# Mutating a nanobody against a Spirochaetaceae nucleotidyltransferase domain

The target was a nucleotidyltransferase domain-containing protein from a Spirochaetaceae bacterium, and the sequence used may represent only one domain. Its site combined hydrophobic helix residues with a neighbouring acidic stretch.

Target sequence: MNWTAEDTREVAQRRLKKEAVRAAALEQRRSAAHEHAAKLAQEIGAADTTVRRIWGFGSVFDRRLRFREGSDIDLAVEGGSIVAWKMSQQSDWKIDWVELEEQDDSMLRSVQSAGVVLYER

Starting nanobody: DVQLQESGGGLVQAGGSLRLSCAASGSIVDNYPMGWWRQAPGKEREFVARIDNLGQTRLADSVKGRFTISIDSAENTLALQMNRLKPEDTAVYYCFAKLERRYWGQGTQVTVSS

The predicted pose of the binder on its target:
Amino acid sequence: MNWTAEDTREVAQRRLKKEAVRAAALEQRRSAAHEHAAKLAQEIGAADTTVRRIWGFGSVFDRRLRFREGSDIDLAVEGGSIVAWKMSQQSDWKIDWVELEEQDDSMLRSVQSAGVVLYER
Amino acid sequence: DVQLQESGGGLVQAGGSLRLSCAASGSIVDNYPMGWWRQAPGKEREFVARIDNLGQTRLADSVKGRFTISIDSAENTLALQMNRLKPEDTAVYYCFAKLERRYWGQGTQVTVSS
Repeated sequence: MNWTAEDTREVAQRRLKKEAVRAAALEQRRSAAHEHAAKLAQEIGAADTTVRRIWGFGSVFDRRLRFREGSDIDLAVEGGSIVAWKMSQQSDWKIDWVELEEQDDSMLRSVQSAGVVLYER
Repeated sequence: DVQLQESGGGLVQAGGSLRLSCAASGSIVDNYPMGWWRQAPGKEREFVARIDNLGQTRLADSVKGRFTISIDSAENTLALQMNRLKPEDTAVYYCFAKLERRYWGQGTQVTVSS
């Protein structure tokens, strides 16, 4: 037995609805990640006096980039000690902790131009 | 107090290998990120490699595939194995450790002749 035109439309409508639900869930996850990262950056800056600045970058903070269910939170730090590092690792989220002094000029310029300042001393 | 002492520098021909060591006080190699920076004459200090307290490594693009960073917990040492050395690797190499602040060793000279 072959699919009717109505069967084909019904399958397409169900698929679109599932995609919309998934997209809404991803946006909620991105928003939660953004809020967590902003709070964490403030806490790190308060606890570690060697931190000069913390940037958010990557798909959580740059809507031009694809955010996925498994996406890390990308944070870049200017300065920092073991205190900042340990706090970043104690998060329930996967934090990609980037030391800006270790990066080439291209990466530094990218973070400084497109990143979001989450903490500044 | 934190003490870091580099050794193993010297003169080597291009294409050769050298192994740097950094003796660290206490159990620093097990608990704190450590690494290497270098400074060529007339240039700013440049990141080379680091290994964190979880064993995760990062190497600068200019040395990736040629250098390997490692720790020896039994000897409390950080090592940098440098293979396929080039004249542009000529520099003073500094060990560092990241505790409540960044601590640096005195440096060891590496000279790569053509």

Numbering is sequential along each chain and follows no antibody scheme. The starting binder met target I82 and W85 with its CDR loops and faced target E99, E101 and E102 with basic side chains. All structures and binding effects were computed, not measured, and may be mistaken. Each design was made from, and compared with, the best one so far, called the reference.

## 1. Position 99

The first design changed L to G at position 99, in CDR3, where the leucine's backbone formed a hydrogen bond with that of target I82. Predicted affinity rose, and this design became the reference. Glycine kept the bond, which needs no side chain, and its flexibility may have helped the loop settle.

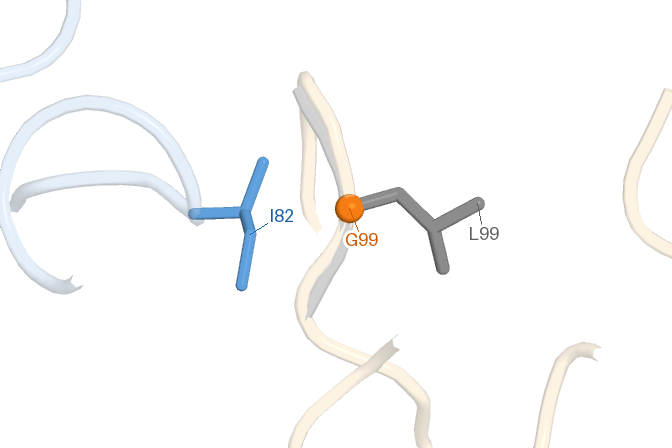
L to G at binder position 99 beside target I82, with the old side chain gray, the new residue orange and the target blue. In every panel, a dashed line is a polar contact in that particular model; a bond that most other predictions lack is treated as absent in the text.

## 2. Position 52

In CDR2, the mutation was D to F at position 52, whose aspartate lay against target W85. It was predicted to be strongly deleterious. No reliable binding arrangement emerged, so contacts could not explain the result, although the loop as it stood may not have accommodated the ring.

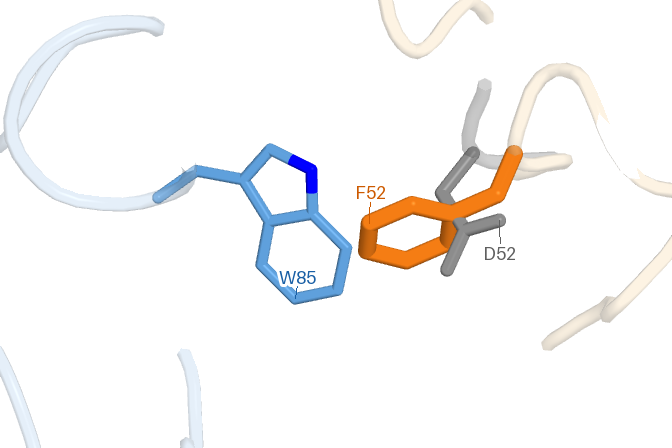
D to F at position 52 near target W85, with the variant overlaid on the reference pose.

## 3. Position 100

E to N at position 100 replaced a CDR3 glutamate that only grazed target T50, S81 and I82. Predicted affinity fell sharply. The variant could not be placed on the target with confidence, and the glutamate's light contacts offered no explanation.

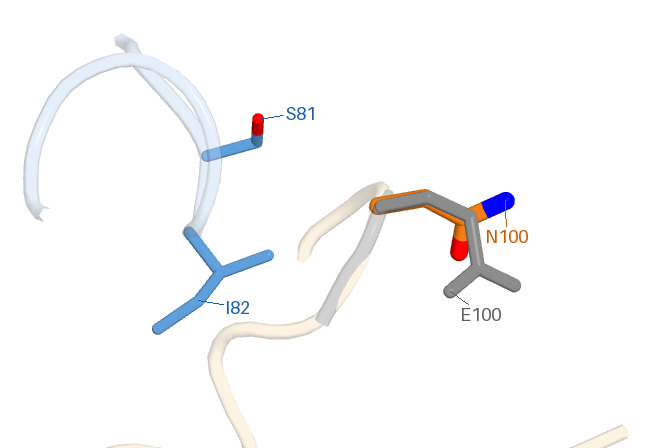
E to N at position 100, with target S81 and I82.

## 4. Position 98

Binder K98, in CDR3, rested on target S81 and formed a salt bridge with target E99. Changing K to L at position 98 was predicted to be neutral, and the lysine was retained. Leucine preserved the S81 contact without the salt bridge, suggesting that the charge pair contributed little in this reference.

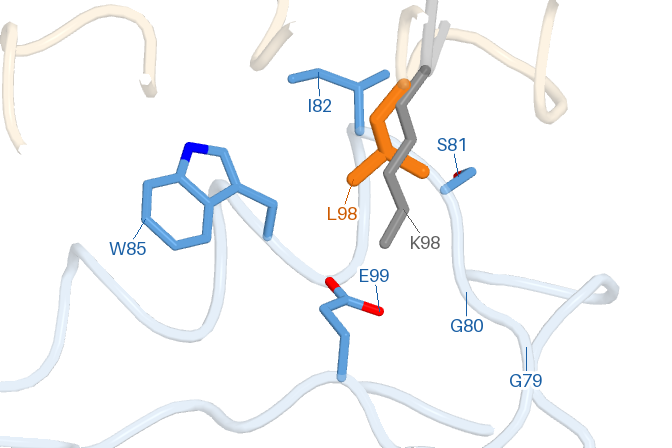
K to L at position 98, with target residues including S81 and E99.

## 5. Position 33

This design changed P to I at position 33, a CDR1 residue in contact with target I82 and W85. The mutation was predicted to be beneficial and was carried forward. Isoleucine touched the same residues, and its larger, branched side chain probably fitted their hydrophobic surface better. Binder R50 also settled against target E102, while binder R102 exchanged its salt bridge with target E99 for a hydrogen bond to the target G80 backbone.

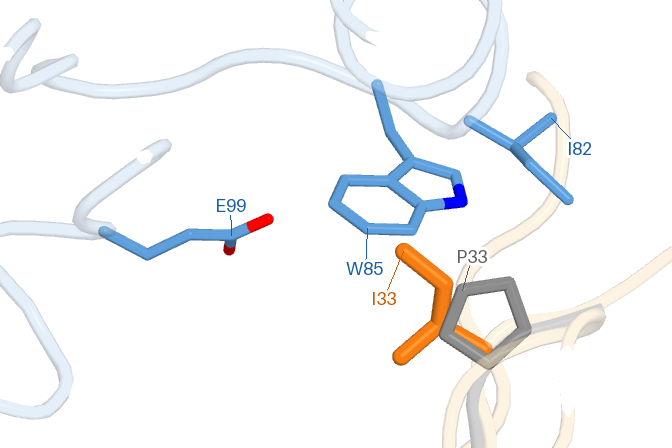
P to I at position 33, with target I82, W85 and E99.

## 6. Position 54

The next mutation was L to W at position 54, where the CDR2 leucine brushed target W85 and Q89. Predicted affinity fell. Tryptophan made fuller contact with W85, so the contacts did not account for the loss; its bulk may have strained the loop.

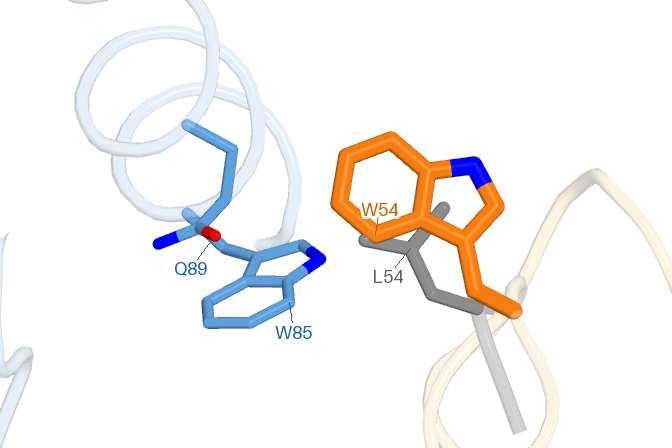
L to W at position 54, with target W85 and Q89.

## 7. Positions 52 and 53

Two mutations were combined: D to F at position 52 and N to P at position 53. The aspartate had leaned on target W85, and the asparagine had hydrogen-bonded to it. The pair was predicted to be beneficial and entered the reference.

F52 reached target W85, W97 and E99, and P53 lay against target I82 and W85. Binder K98 gained hydrogen bonds to the backbone of target G79 and G80. Given design 2, proline may have shaped the loop so that the phenyl ring could reach the tryptophans, although I33 had also been introduced since then.

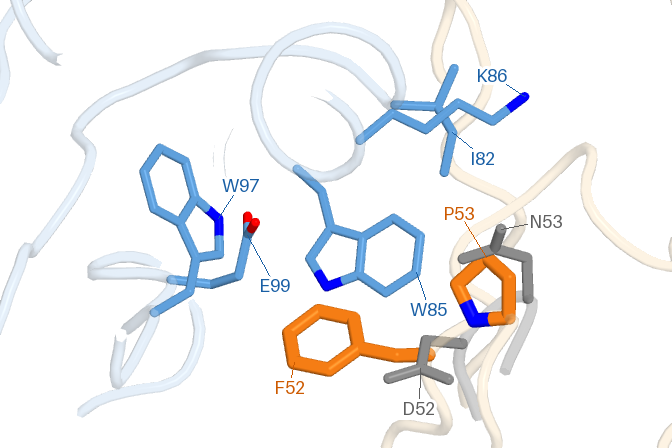
D to F at position 52 and N to P at position 53, with target residues including I82, W85 and W97.

## 8. Positions 30 and 98

D to S at position 30 accompanied K to L at position 98. The backbone of D30, in CDR1, had bonded to target K86, while K98 had engaged target G79, G80, S81 and E99. Predicted affinity dropped steeply.

S30 had no persistent target contact, and L98 kept only S81. Binder F52 lost target W97 and E99, while binder R50 gained a salt bridge to the latter. The lysine may have mattered more than in design 4 now that it bonded to the target backbone, but the two mutations' effects could not be separated.

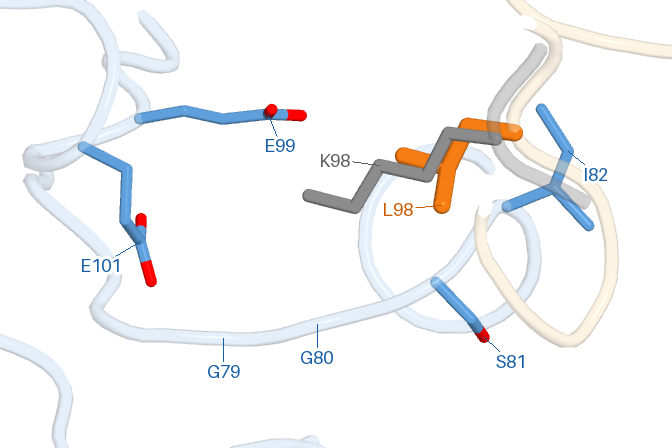
K to L at position 98, with target residues including G79, G80, S81 and E99.

## 9. Position 98

A single mutation, K to H at position 98, replaced the lysine linking the target G79–S81 loop to target E99. It was predicted to be strongly deleterious. Histidine kept only the G80 hydrogen bond, and binder R58 lost its bonds to target E102, though binder R102 regained a salt bridge with target E99. Shorter and mostly uncharged, histidine probably could not serve both the backbone and the carboxylate.

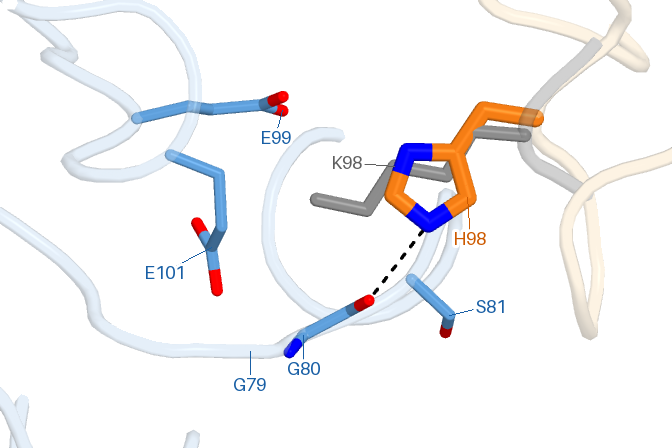
K to H at position 98, with target residues including G79, G80 and E99.

## 10. Positions 32 and 99

This design paired Y to F at position 32 with G to I at position 99. The CDR1 tyrosine had skimmed target I82, and the glycine had shared a backbone hydrogen bond with it. Predicted affinity declined. Both contacts survived, but binder R102 lost its bond to target G80. A bulky residue at 99 may have restricted CDR3, consistent with design 1, although neither mutation was tested alone.

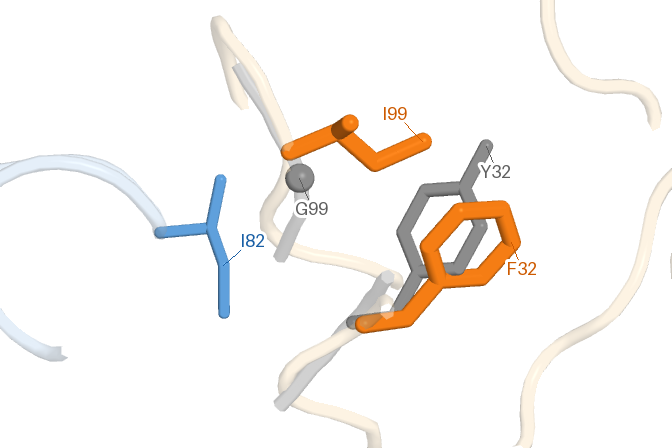
Y to F at position 32 and G to I at position 99, beside target I82.

## 11. Positions 32 and 102

Y to R at position 32 was made together with R to G at position 102. Y32 had touched target I82 lightly, whereas R102, in CDR3, had bonded to the target G80 backbone and paired with target E101. The combination was predicted to be deleterious.

R32 remained marginal, and G102 made no lasting contact. The links from binder D30 to target K86, binder F52 to target E99 and binder K98 to target G79 also disappeared. Removing R102 was a plausible cause, but R32 could have contributed.

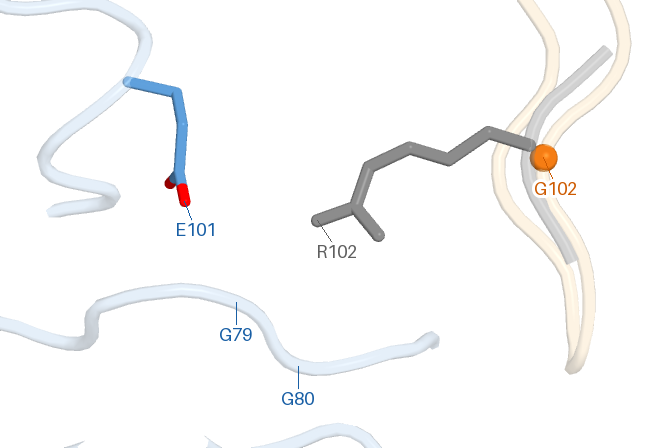
R to G at position 102, with target G79, G80 and E101.

## 12. Positions 50 and 99

The mutations were R to N at position 50 and G to S at position 99. R50, in CDR2, had lain along target E102 in a salt bridge, and G99 had bonded to the target I82 backbone. A large fall in predicted affinity followed.

S99 kept the backbone bond, while N50 offered E102 only a hydrogen bond. Binder R58 moved from target E102 and Q103 to target D96 and W97. Losing charge pairing at E102 may explain the result, though an effect of serine was not excluded.

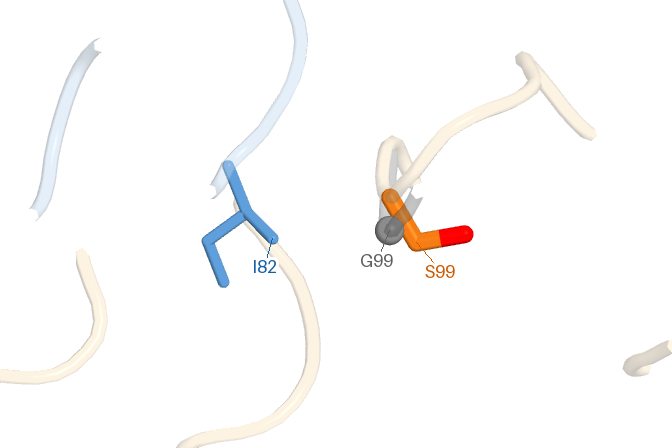
G to S at position 99, beside target I82.

## 13. Position 53

P to L at position 53 replaced the proline that sat against target I82 and W85. The mutation was predicted to be highly deleterious, and no dependable complex was obtained. Leucine is also hydrophobic, so proline's compact shape or backbone constraint may have been what counted.

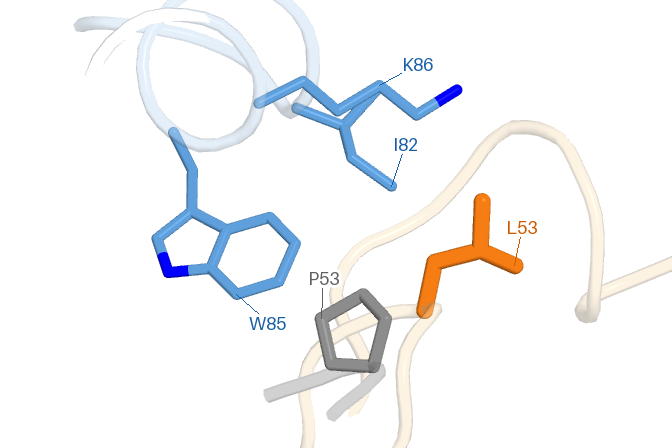
P to L at position 53, with target I82, W85 and K86.

## 14. Position 30

Binder D30 contacted target K86 through its own backbone. The change from D to N at position 30 left predicted affinity essentially unchanged, and the reference stood. Asparagine maintained the hydrogen bond, suggesting that the negative charge was dispensable.

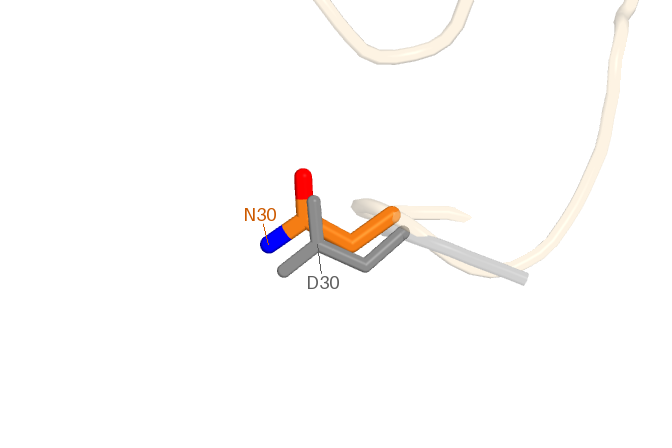
D to N at position 30, with no target residue near enough to be drawn.

## 15. Positions 58 and 98

R to Q at position 58 was combined with K to N at position 98. R58, in CDR2, had engaged the side chain and backbone of target E102 as well as target Q103, and K98 had held target G79–S81 and E99. Predicted affinity fell markedly.

Q58 shifted to target V98 and the target E99 backbone, and N98 retained only G80. Binder F47 and R50 lost target E102, while binder framework residues R45 and E46 met target Q103. Removing both positive charges probably let the binder slip along the acidic surface, with each mutation's share unresolved.

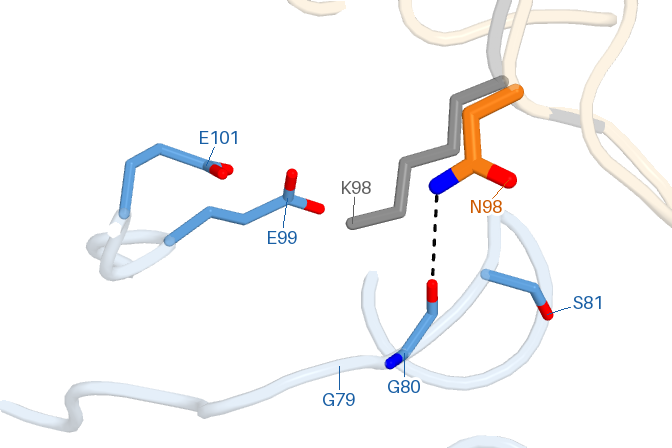
K to N at position 98, with target residues including G79, G80 and E99.

## 16. Position 52

This design changed F to P at position 52, where the phenyl ring spanned target W85, W97 and E99. The mutation was predicted to be deleterious. Proline reached only W85, binder L54 lost its contact with that residue, and binder K98 lost its bonds to target G79 and G80. Alongside P53, the aromatic ring apparently helped seat the surrounding interface.

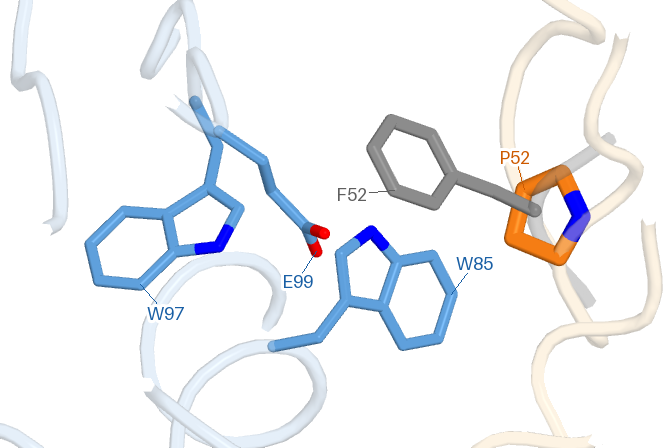
F to P at position 52, with target W85, W97 and E99.

## 17. Position 30

D to E at position 30 lengthened the residue whose backbone bonded to target K86. The predicted effect was neutral, and the mutation was not adopted. That bond persisted, and binder N31 added another to K86 without evident benefit. As in design 14, a contact made through the backbone seemed to tolerate a conservative substitution.

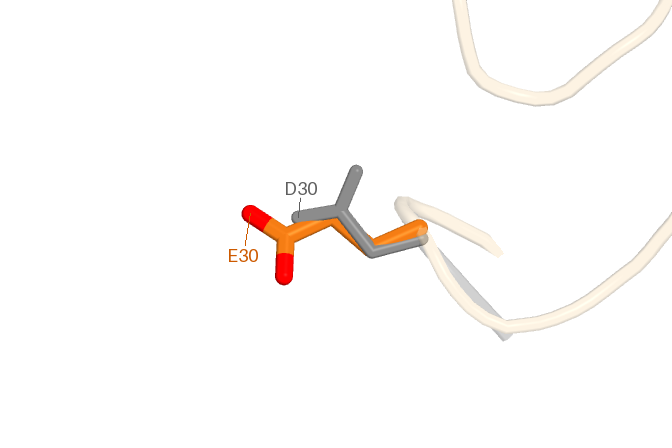
D to E at position 30, with no target residue within drawing range.

## 18. Position 53

P to S at position 53 put a small polar residue in place of the proline against target I82 and W85. Predicted affinity decreased substantially. Serine only grazed target I82, W85 and K86. Binder I33 lost target W85 and binder F52 lost target W97 and E99, although binder Q56 gained contact with W85. Together with designs 2 and 13, this suggested that proline organised the hydrophobic cluster around F52.

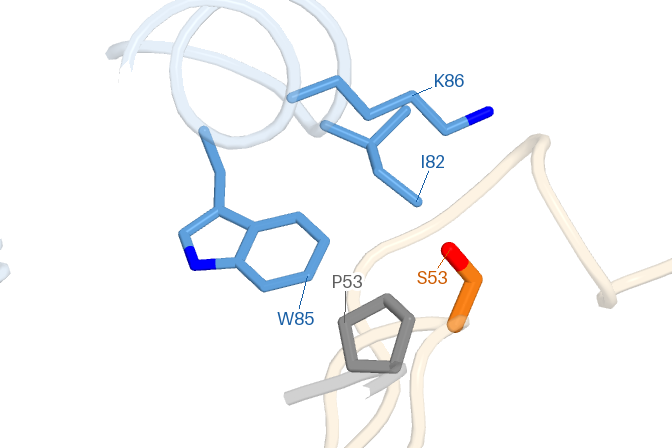
P to S at position 53, with target I82, W85 and K86.

## What the predictions favor

Design 7 was the best overall, carrying I33, F52, P53 and G99. Its interface was modelled with confidence, and its predicted affinity was far above that of the starting nanobody.

Final sequence: DVQLQESGGGLVQAGGSLRLSCAASGSIVDNYIMGWWRQAPGKEREFVARIFPLGQTRLADSVKGRFTISIDSAENTLALQMNRLKPEDTAVYYCFAKGERRYWGQGTQVTVSS

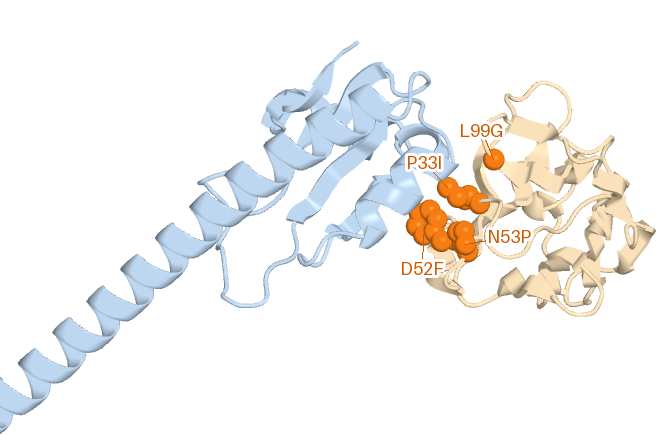
The final complex, with the target pale blue, the binder pale orange and side chains that differ from the start as orange spheres.

The predictions favor hydrophobic cover for target I82, W85 and W97, supplied by a branched residue at binder position 33 and phenylalanine at 52 paired with proline at 53. They also favor glycine at binder position 99, whose backbone bonds to target I82, and retention of binder E100, which lay against target V83.

For the acidic stretch, they favor long, positively charged side chains: binder K98 for target E99 and the G79–G80 backbone, binder R102 for target E101, and binder R50 and R58 for target E102. The arginines were replaced only in double mutants, so their individual importance is less certain. Binder framework residues W37 and F47 also contacted this stretch but were not varied.

Binder position 30 tolerated asparagine or glutamate. The predictions argue against F52 without P53, tryptophan at 54, asparagine at 100, and removing the basic residues from the final interface.